# Design review: a minibinder for a DUF4287 protein

The target is a DUF4287 domain-containing protein from a Chloroflexota bacterium.

Target sequence: MQVPDPVKDIESMIANLPTRTGRSLDEWVALVDVAGLDKHRAITTFLTSEHGMTGGYANLIALTVLRSPALADHQDPVDMIYAGKNAGLRPLHDAVIGAVSDFGPVESAPKKAWVSLRRSKQFAMVGPGTRGRLDVCLNLPDLPLGGRMEEMTGMASRRVRLSSMEEVDDELVGWLRAAYDRS

Starting binder sequence: MKKLSREEKEEILQKKIFEKFKELAKKYGVEVSEEEIKESIKEEKEDMEIMYEDLYKLIDENPDNPMIEVLLYLYVSYLILKLEEKREKQ

Here is the predicted structure of the unmutated complex.
């Protein structure tokens, strides 16, 4: 008589997924990821309603997705920020990040819609703006307004909007350096 | 056979989740108070509504169904992960 062991049962379910459902665990996780689902209700409903899955397997997949380390590792959050209409901005984002990386230690903390650049505290935010432009937001409240240096309220005091690679220039890098040195 | 009320099933399930949380936290070396366990369960319960309904149904049909232990293990492992993430952000 075997003692119940949920870990062995889970391992068996994972091994049986291809035979029982037509896809491996990794394939199901990828399908959920492509569908953009990140809540238990949405994931389980998708699997049961659209793919005819039984509740046990649906919950296994949903909780695998939600327990996070494997799925979080498969989705680069910066890729998600620059998905769809914002994809054309990724080279510009990468140029800004590249310039900042030369200053010294920097923590890059991706959020849902932007990347926070940090030392002891946030010194810049970089993410998609309006009208196909990239926003570079800075904590430099004493800089004069004018030209491409705009006032903003909220989590930063200044915003520079970039439309092209030529705008990642010595002036912008200087502003980023000033913010970096003050954090 | 008379079915358990929803309140009776909820009480049974809450106890099962609480005890599994203590068991797995000890297994994983995660120090946790009883108040933290109760708070973790409360914080996630609404988002996990479908999981709870599945568990209620399994308990009604066959309380010895091994799927109950599978779901408890998966759910409580998720709860402990969320607790640890909360601690890292504070």
């Amino acid at each position: 008589m075997q003692v119940p062991d949920p870990v062995k049962d889970i391992e068996s379910m994972i091994a049986n997924l291809p035979t029982r459902t037509g896809r491996s665990l990794d394939e199901w996780v990828a399908l959920v990821d492509v569908a953009g689902l990140d809540k238990h209700r949405a994931i389980t409903t998708f699997l049961t309603s659209e793919h005819g899955m039984t509740g046990g397997y649906a919950n296994l997949i949903a909780l695998t997705v939600l327990r996070s380390p494997a799925l979080a590792d498969h989705q680069d959050p910066v890729d998600m920020i620059y998905a769809g209409k914002n994809a054309g901005l990724r080279p510009l984002h990468d140029a800004v990040i590249g310039a900042v990386s030369d200053f010294g230690p920097v923590e890059s903390a991706p959020k849902k819609a932007w990347v926070s650049l940090r030392r002891s505290k946030q010194f810049a935010m970089v993410g998609p703006g309006t009208r196909g432009r990239l926003d570079v937001c800075l904590n430099l409240p004493d800089l004069p307004l004018g030209g491409r240096m705009e006032e903003m309220t909220g989590m930063a005091s200044r915003r520079v909007r970039l439309s092209s690679m030529e705008e990642v220039d010595d002036e912008l890098v200087g502003w980023l350096r000033a913010a970096y040195d003050r954090s | 056979m008379k079915k358990l009320s929803r309140e009776e099933k909820e009480e049974i399930l809450q106890k099962k989740i609480f005890e599994k949380f203590k068991e797995l936290a000890k297994k994983y070396g995660v120090e946790v108070s009883e108040e933290e366990i109760k708070e973790s369960i409360k914080e996630e319960k609404e988002d996990m509504e479908i999981m709870y309904e599945d568990l209620y149904k399994l308990i009604d049909e066959n309380p010895d169904n091994p799927m109950i232990e599978v779901l408890l293990y998966l759910y409580v492992s998720y709860l402990i992960l969320k607790l640890e993430e909360k601690r890292e952000k504070q």

All structures and binding effects here are computed rather than measured, and the predictions may be mistaken.

## Binder helices 2 and 3

The first variant edits the starting binder from M to F at position 48, Y to W at position 73 and S to D at position 77. It is predicted to strengthen binding and becomes the baseline. F48 keeps methionine's contact with target H40 and also reaches target L63 and L66. W73 lies against target P6, V7 and I10, as tyrosine does. D77 forms a salt bridge with target R67, where serine has no stable partner. Wider hydrophobic coverage and charge pairing may both help, but their shares cannot be separated.

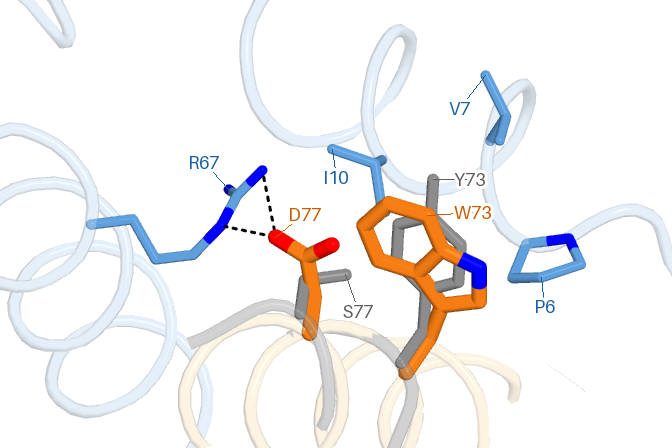
Y to W at position 73 and S to D at position 77 near target P6, V7, I10 and R67, with old side chains gray, new ones orange and target residues blue. In every panel, a dashed line is a polar contact in that particular model; the text counts only contacts that most of the models share.

The next variant has I to E at position 50, M to K at positions 51 and 67, and W to L at position 73. Predicted binding is reduced. The binder sits differently: E50 loses target R41, and L73 only grazes target I10. K51 gains hydrogen bonds to target T44 and T45, but K67 leaves target M13, G56 and Y57 and approaches target R20, whose like charge may repel it.

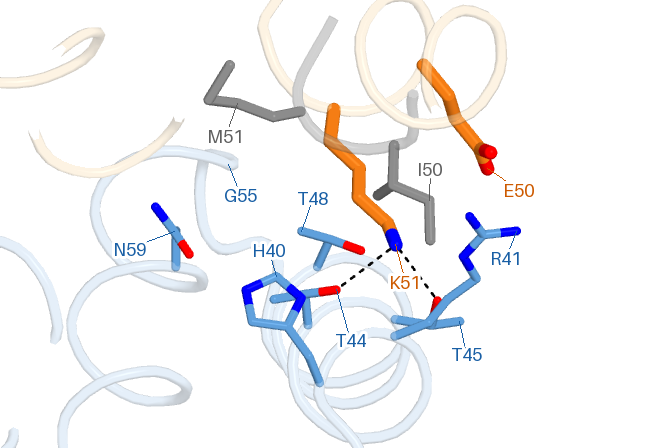
M to K at position 51 and I to E at position 50, with target R41, T44, T45 and N59.

Combining E to R at position 46, D to E at position 47, M to I at position 67 and E to D at position 85 is predicted to weaken binding. R46 loses a backbone hydrogen bond to target R41. E47 still bonds to the backbone of target H40 and R41 but no longer rests against H40, suggesting that the longer acid fits less closely. I67 gives up target Y57.

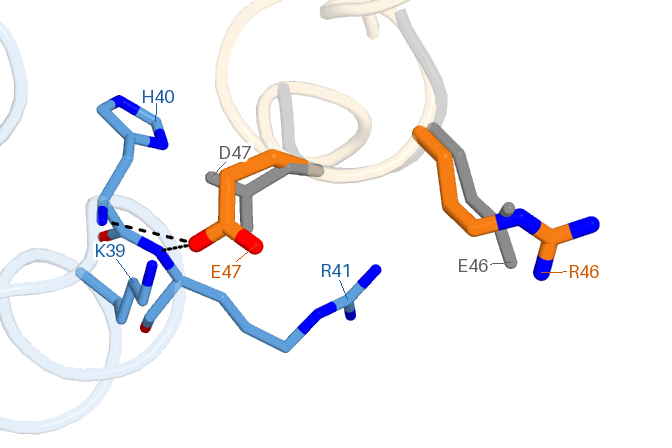
D to E at position 47 and E to R at position 46, beside target K39, H40 and R41.

## The target-facing side of binder helix 3

With I to T at position 50, M to Y at position 67 and Y to I at position 78, predicted binding is greatly reduced. T50 loses target R41, and Y67 loses target Y57 while gaining a hydrogen bond to the backbone of target G56. I78 still meets target L63, L66 and R67, though it may cover them less fully than a ring. No single cause stands out.

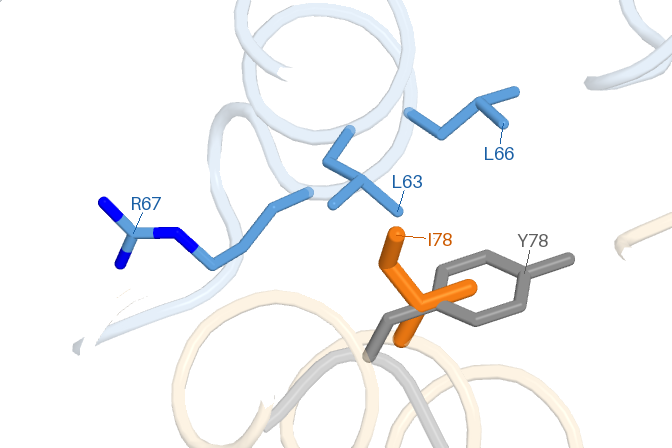
Y to I at position 78, with target L63, L66 and R67.

Another variant carries D to E at position 47, E to Y at position 49, M to E at position 67 and L to M at position 74. It is predicted to weaken binding sharply. Y49 touches target R41 but cannot keep the salt bridge, and E47 again loses its close fit with target H40. E67 only brushes target G56, plausibly because a charge suits methionine's largely nonpolar site poorly. M74 trades target R67 for N59.

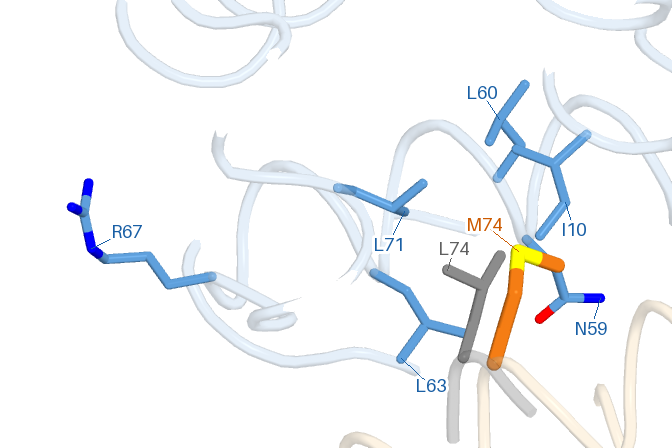
L to M at position 74, among target I10, N59, L60, L63 and R67.

The edits P to E at position 66, V to E at position 70, D to A at position 77 and Y to G at position 78 greatly reduce predicted binding. The binder cannot be placed reliably, so only the old contacts offer clues. Acids replace nonpolar residues that cover target M13, with position 70 also beside the acidic target D9. Alanine cannot pair with target R67, and glycine removes a broad contact and may loosen the helix.

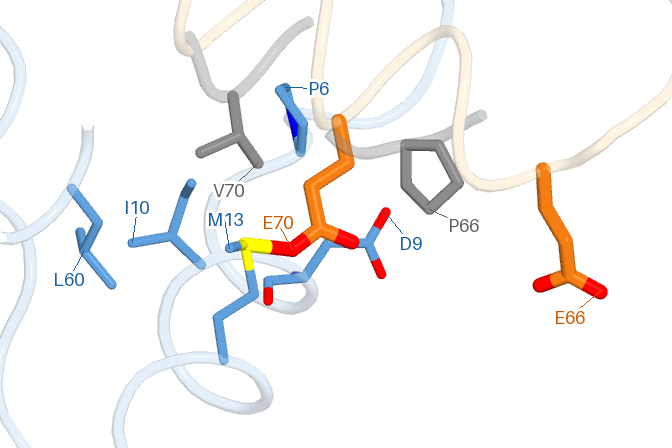
V to E at position 70 and P to E at position 66, near target D9, I10 and M13.

A variant with P to F at position 66, Y to E at position 78 and L to G at position 81 is predicted to bind far more weakly. F66 keeps proline's contact with target M13. E78, however, leaves target L63 and only skims L66 and R67, while G81 loses target R67. Stripping cover from this patch is a likely cost, and binder D47 also loses hydrogen bonds.

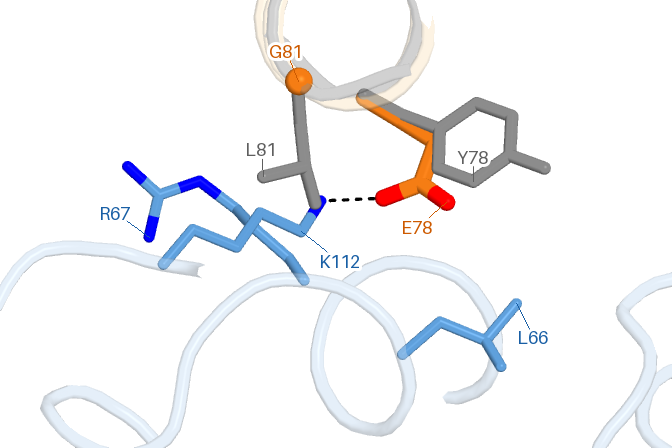
Y to E at position 78 and L to G at position 81, with target L66, R67 and K112.

## The target helix from G55 to R67

Next come M to K at position 51, D to L at position 54, M to E at position 67 and Y to R at position 75. Predicted binding falls steeply, and no dependable placement emerges. In the baseline, binder M51 and D54 meet target N59, M67 covers target M13, G56 and Y57, and Y75 touches target L63. Adding charges to this close-fitting surface while removing the D54 hydrogen bond probably disrupts it.

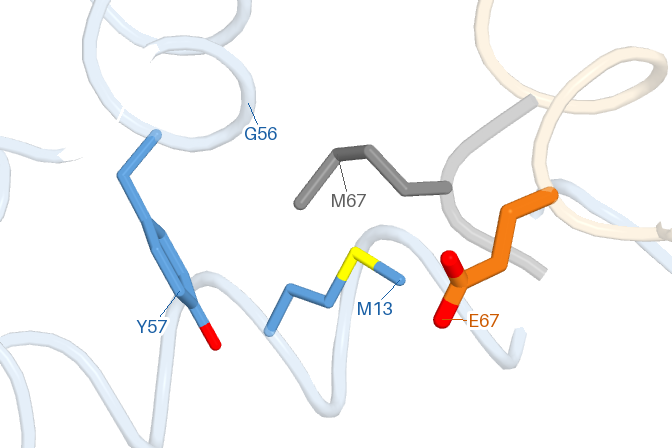
M to E at position 67, overlaid on the baseline pose beside target M13, G56 and Y57.

Pairing D to E at position 60 with L to Q at position 81 improves predicted binding, and both edits enter the baseline. Position 60 has no lasting target contact in either form. Q81 keeps leucine's contact with target R67 and adds a hydrogen bond to its backbone. That bond is the likelier explanation, although the edit is not tested alone. The gain comes even as binder D54 loses its bond to target N59.

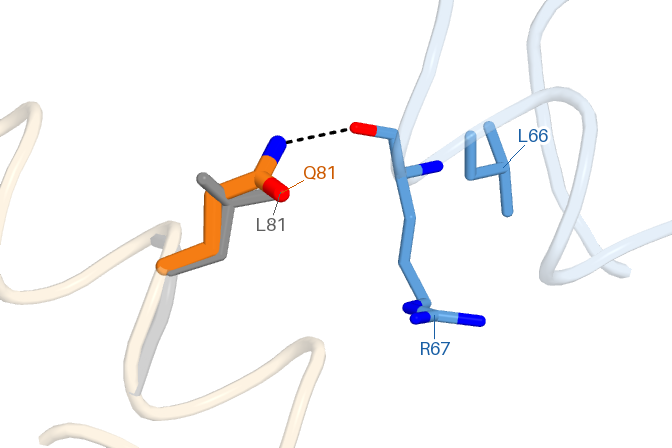
L to Q at position 81, beside target L66 and R67.

## Target K39 to R41 and the neighboring leucines

The following variant has D to T at position 47, M to Y at position 51 and E to K at position 88. Predicted binding is much reduced, and the binder's placement is uncertain. Baseline D47 bonds to the backbone of target H40 and R41 at the start of a helix, where exposed amides typically welcome a carboxylate. Threonine may substitute poorly, but the other edits also alter contacting residues, at target N59 and W114.

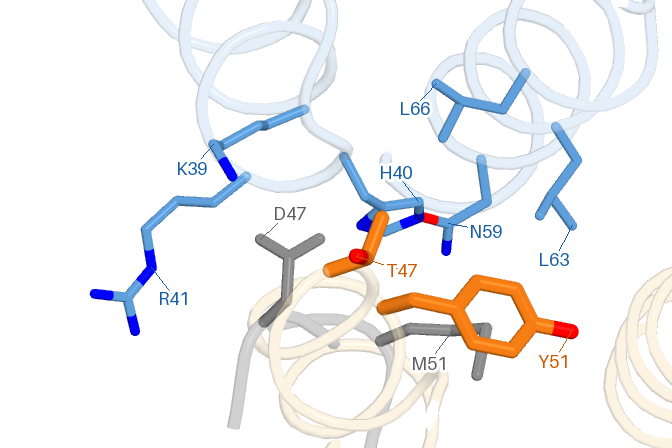
D to T at position 47 and M to Y at position 51, with target K39, H40, R41 and N59.

Together, E to D at position 46, F to M at position 48, E to P at position 69 and R to K at position 87 are predicted to weaken binding. D46 loses the bond to target R41, M48 no longer reaches target L63, and binder D47 loses contacts with target K39 and H40. This mirrors the first variant and suggests that F48 helps seat its neighbor. P69 may also strain binder helix 3.

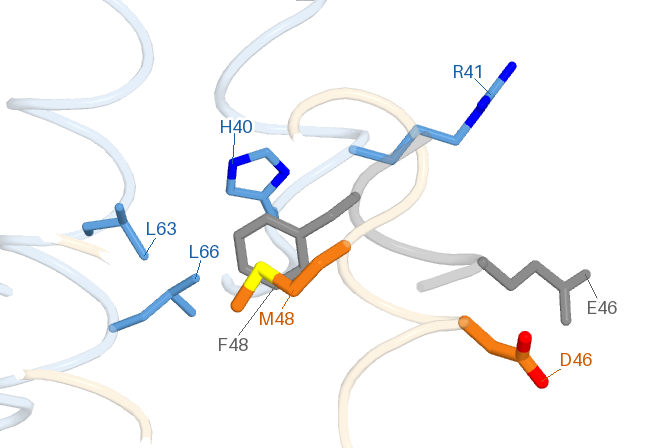
F to M at position 48 and E to D at position 46, near target H40, R41, L63 and L66.

With D to E at position 47, L to M at position 74 and K to Y at position 82, predicted binding is reduced. M74 keeps target I10, L60 and L63 and adds N59, while Y82 finds no regular partner. E47 once more gives up packing against target H40 and the bond between its own backbone and that of target R41, making it the most plausible cause.

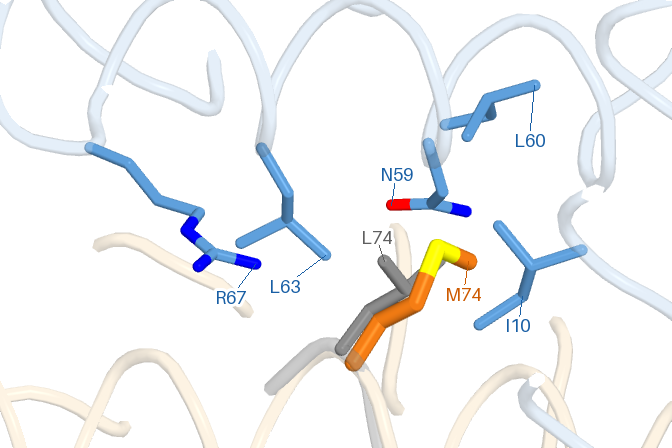
L to M at position 74, with target I10, N59, L60, L63 and R67.

## Contacts around target H40 and R67

The edits F to Y at position 48 and Q to Y at position 81 are predicted to weaken binding substantially. Y48 retains target H40 but loses L63, perhaps because its hydroxyl is unwelcome beside leucine, and binder D47 again sheds contacts. Y81 moves to target P69, abandoning both the contact and the hydrogen bond with target R67. Either edit could account for the drop.

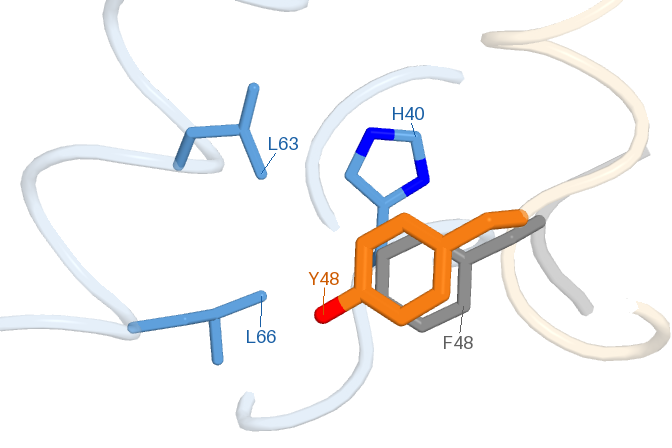
F to Y at position 48, beside target H40, L63 and L66.

For V to I at position 30 with D to Y at position 77, predicted binding is reduced. Position 30 does not engage the target before or after. Y77 leans on target R67 without a salt bridge, and the binder shifts, taking its L74 off target L60 and its Y78 off target L63. This suggests that charge pairing matters more than bulk at position 77.

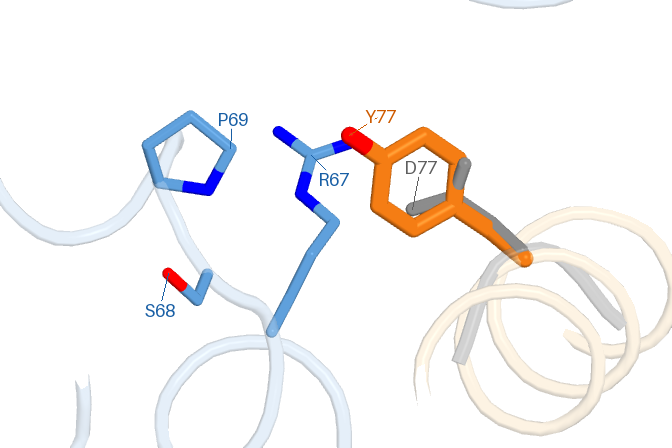
D to Y at position 77, near target R67, S68 and P69.

A further variant combines D to F at position 47, F to Y at position 48 and D to L at position 77. Predicted binding drops sharply, with no trustworthy model of the complex. The nonpolar replacements can reproduce neither the side-chain hydrogen bonds to target H40 and R41 nor the salt bridge with target R67, so the binder probably loses anchors on both contacting helices.

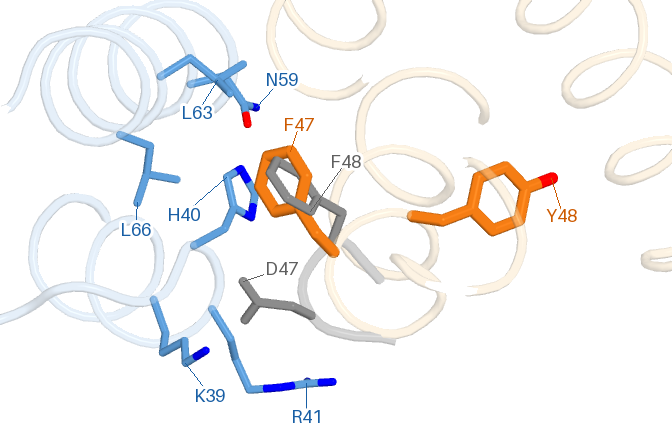
D to F at position 47 and F to Y at position 48, overlaid on the baseline pose near target K39, H40, R41 and L63.

## The center and rim of the interface

Making E to W at position 46, F to Y at position 48 and L to T at position 74 greatly reduces predicted binding. The new contacts cannot be assigned with confidence. Baseline L74 sits among target I10, L60 and L63, a hydrophobic cluster that a smaller, polar threonine would probably fill poorly. Y48 recurs in large losses, so position 74 cannot take all the blame.

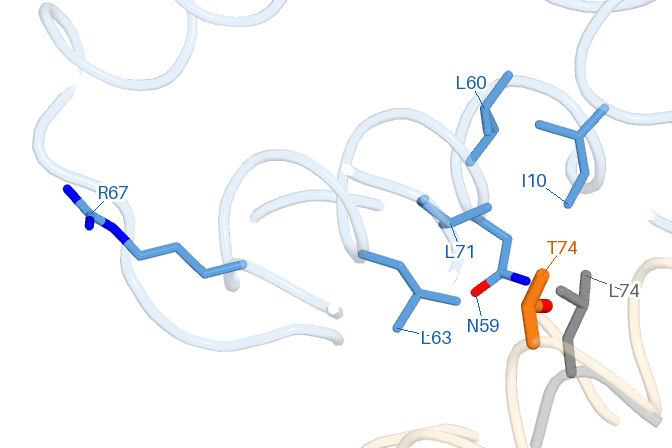
L to T at position 74, among target I10, L60 and L63.

The variant with I to V at position 17, I to H at position 50, M to F at position 51 and P to E at position 63 is predicted to strengthen binding and becomes the baseline. As the binder shifts, H50 leaves target R41 to hydrogen-bond with target T44 and touch T45. F51 moves from target N59 to L63, plausibly a better partner for a nonpolar group, and binder D54 regains its bond to target N59. V17 and E63 make no persistent target contact, though indirect effects remain possible.

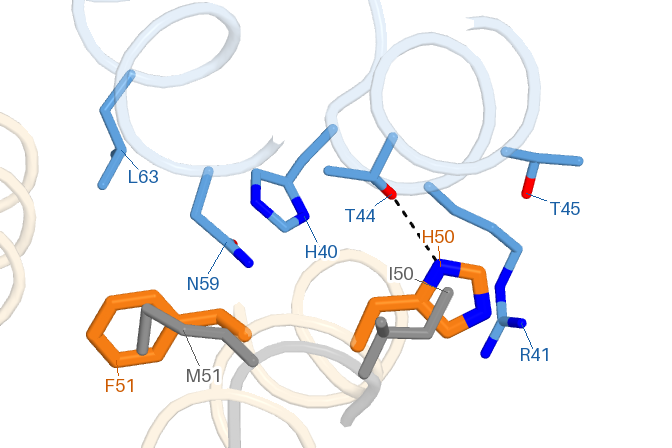
I to H at position 50 and M to F at position 51, with target R41, T44, T45, N59 and L63.

## The whole interface

This last baseline is the best design overall, with predicted binding greatly improved over the start. It carries V17, F48, H50, F51, E60, E63, W73, D77 and Q81.

Final binder sequence: MKKLSREEKEEILQKKVFEKFKELAKKYGVEVSEEEIKESIKEEKEDFEHFYEDLYKLIEENEDNPMIEVLLWLYVDYLIQKLEEKREKQ

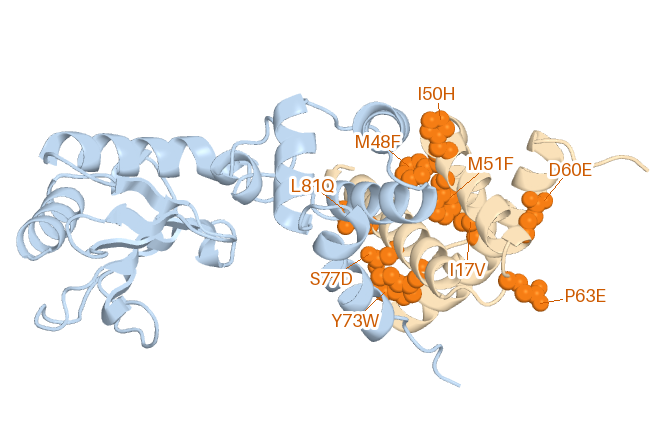
The final complex, with the target pale blue, the binder pale orange and side chains that differ from the start as orange spheres.

Because every variant combines edits, the preferences at individual positions are inferences. The predictions favor a hydrophobic center: binder F48, F51, L74, Y75 and Y78 around target L63, extended by binder M67, V70 and W73 across target M13, I10 and P6.

Around that center, they favor well-matched polar groups. On binder helix 2, these are a short acid at position 47 for the backbone of target H40 and R41, an acid at 49 for target R41, and hydrogen-bonding side chains at 50 and 54 for target T44 and N59. On helix 3, an acid at 77 pairs with target R67 while glutamine at 81 bonds to its backbone.

The predictions argue against replacing binder D47, even with glutamate, and against tyrosine or methionine at 48. They also disfavor charges at 67 or 70, a small polar residue at 74, loss of the acid at 77 and loss of the aromatic ring at 78.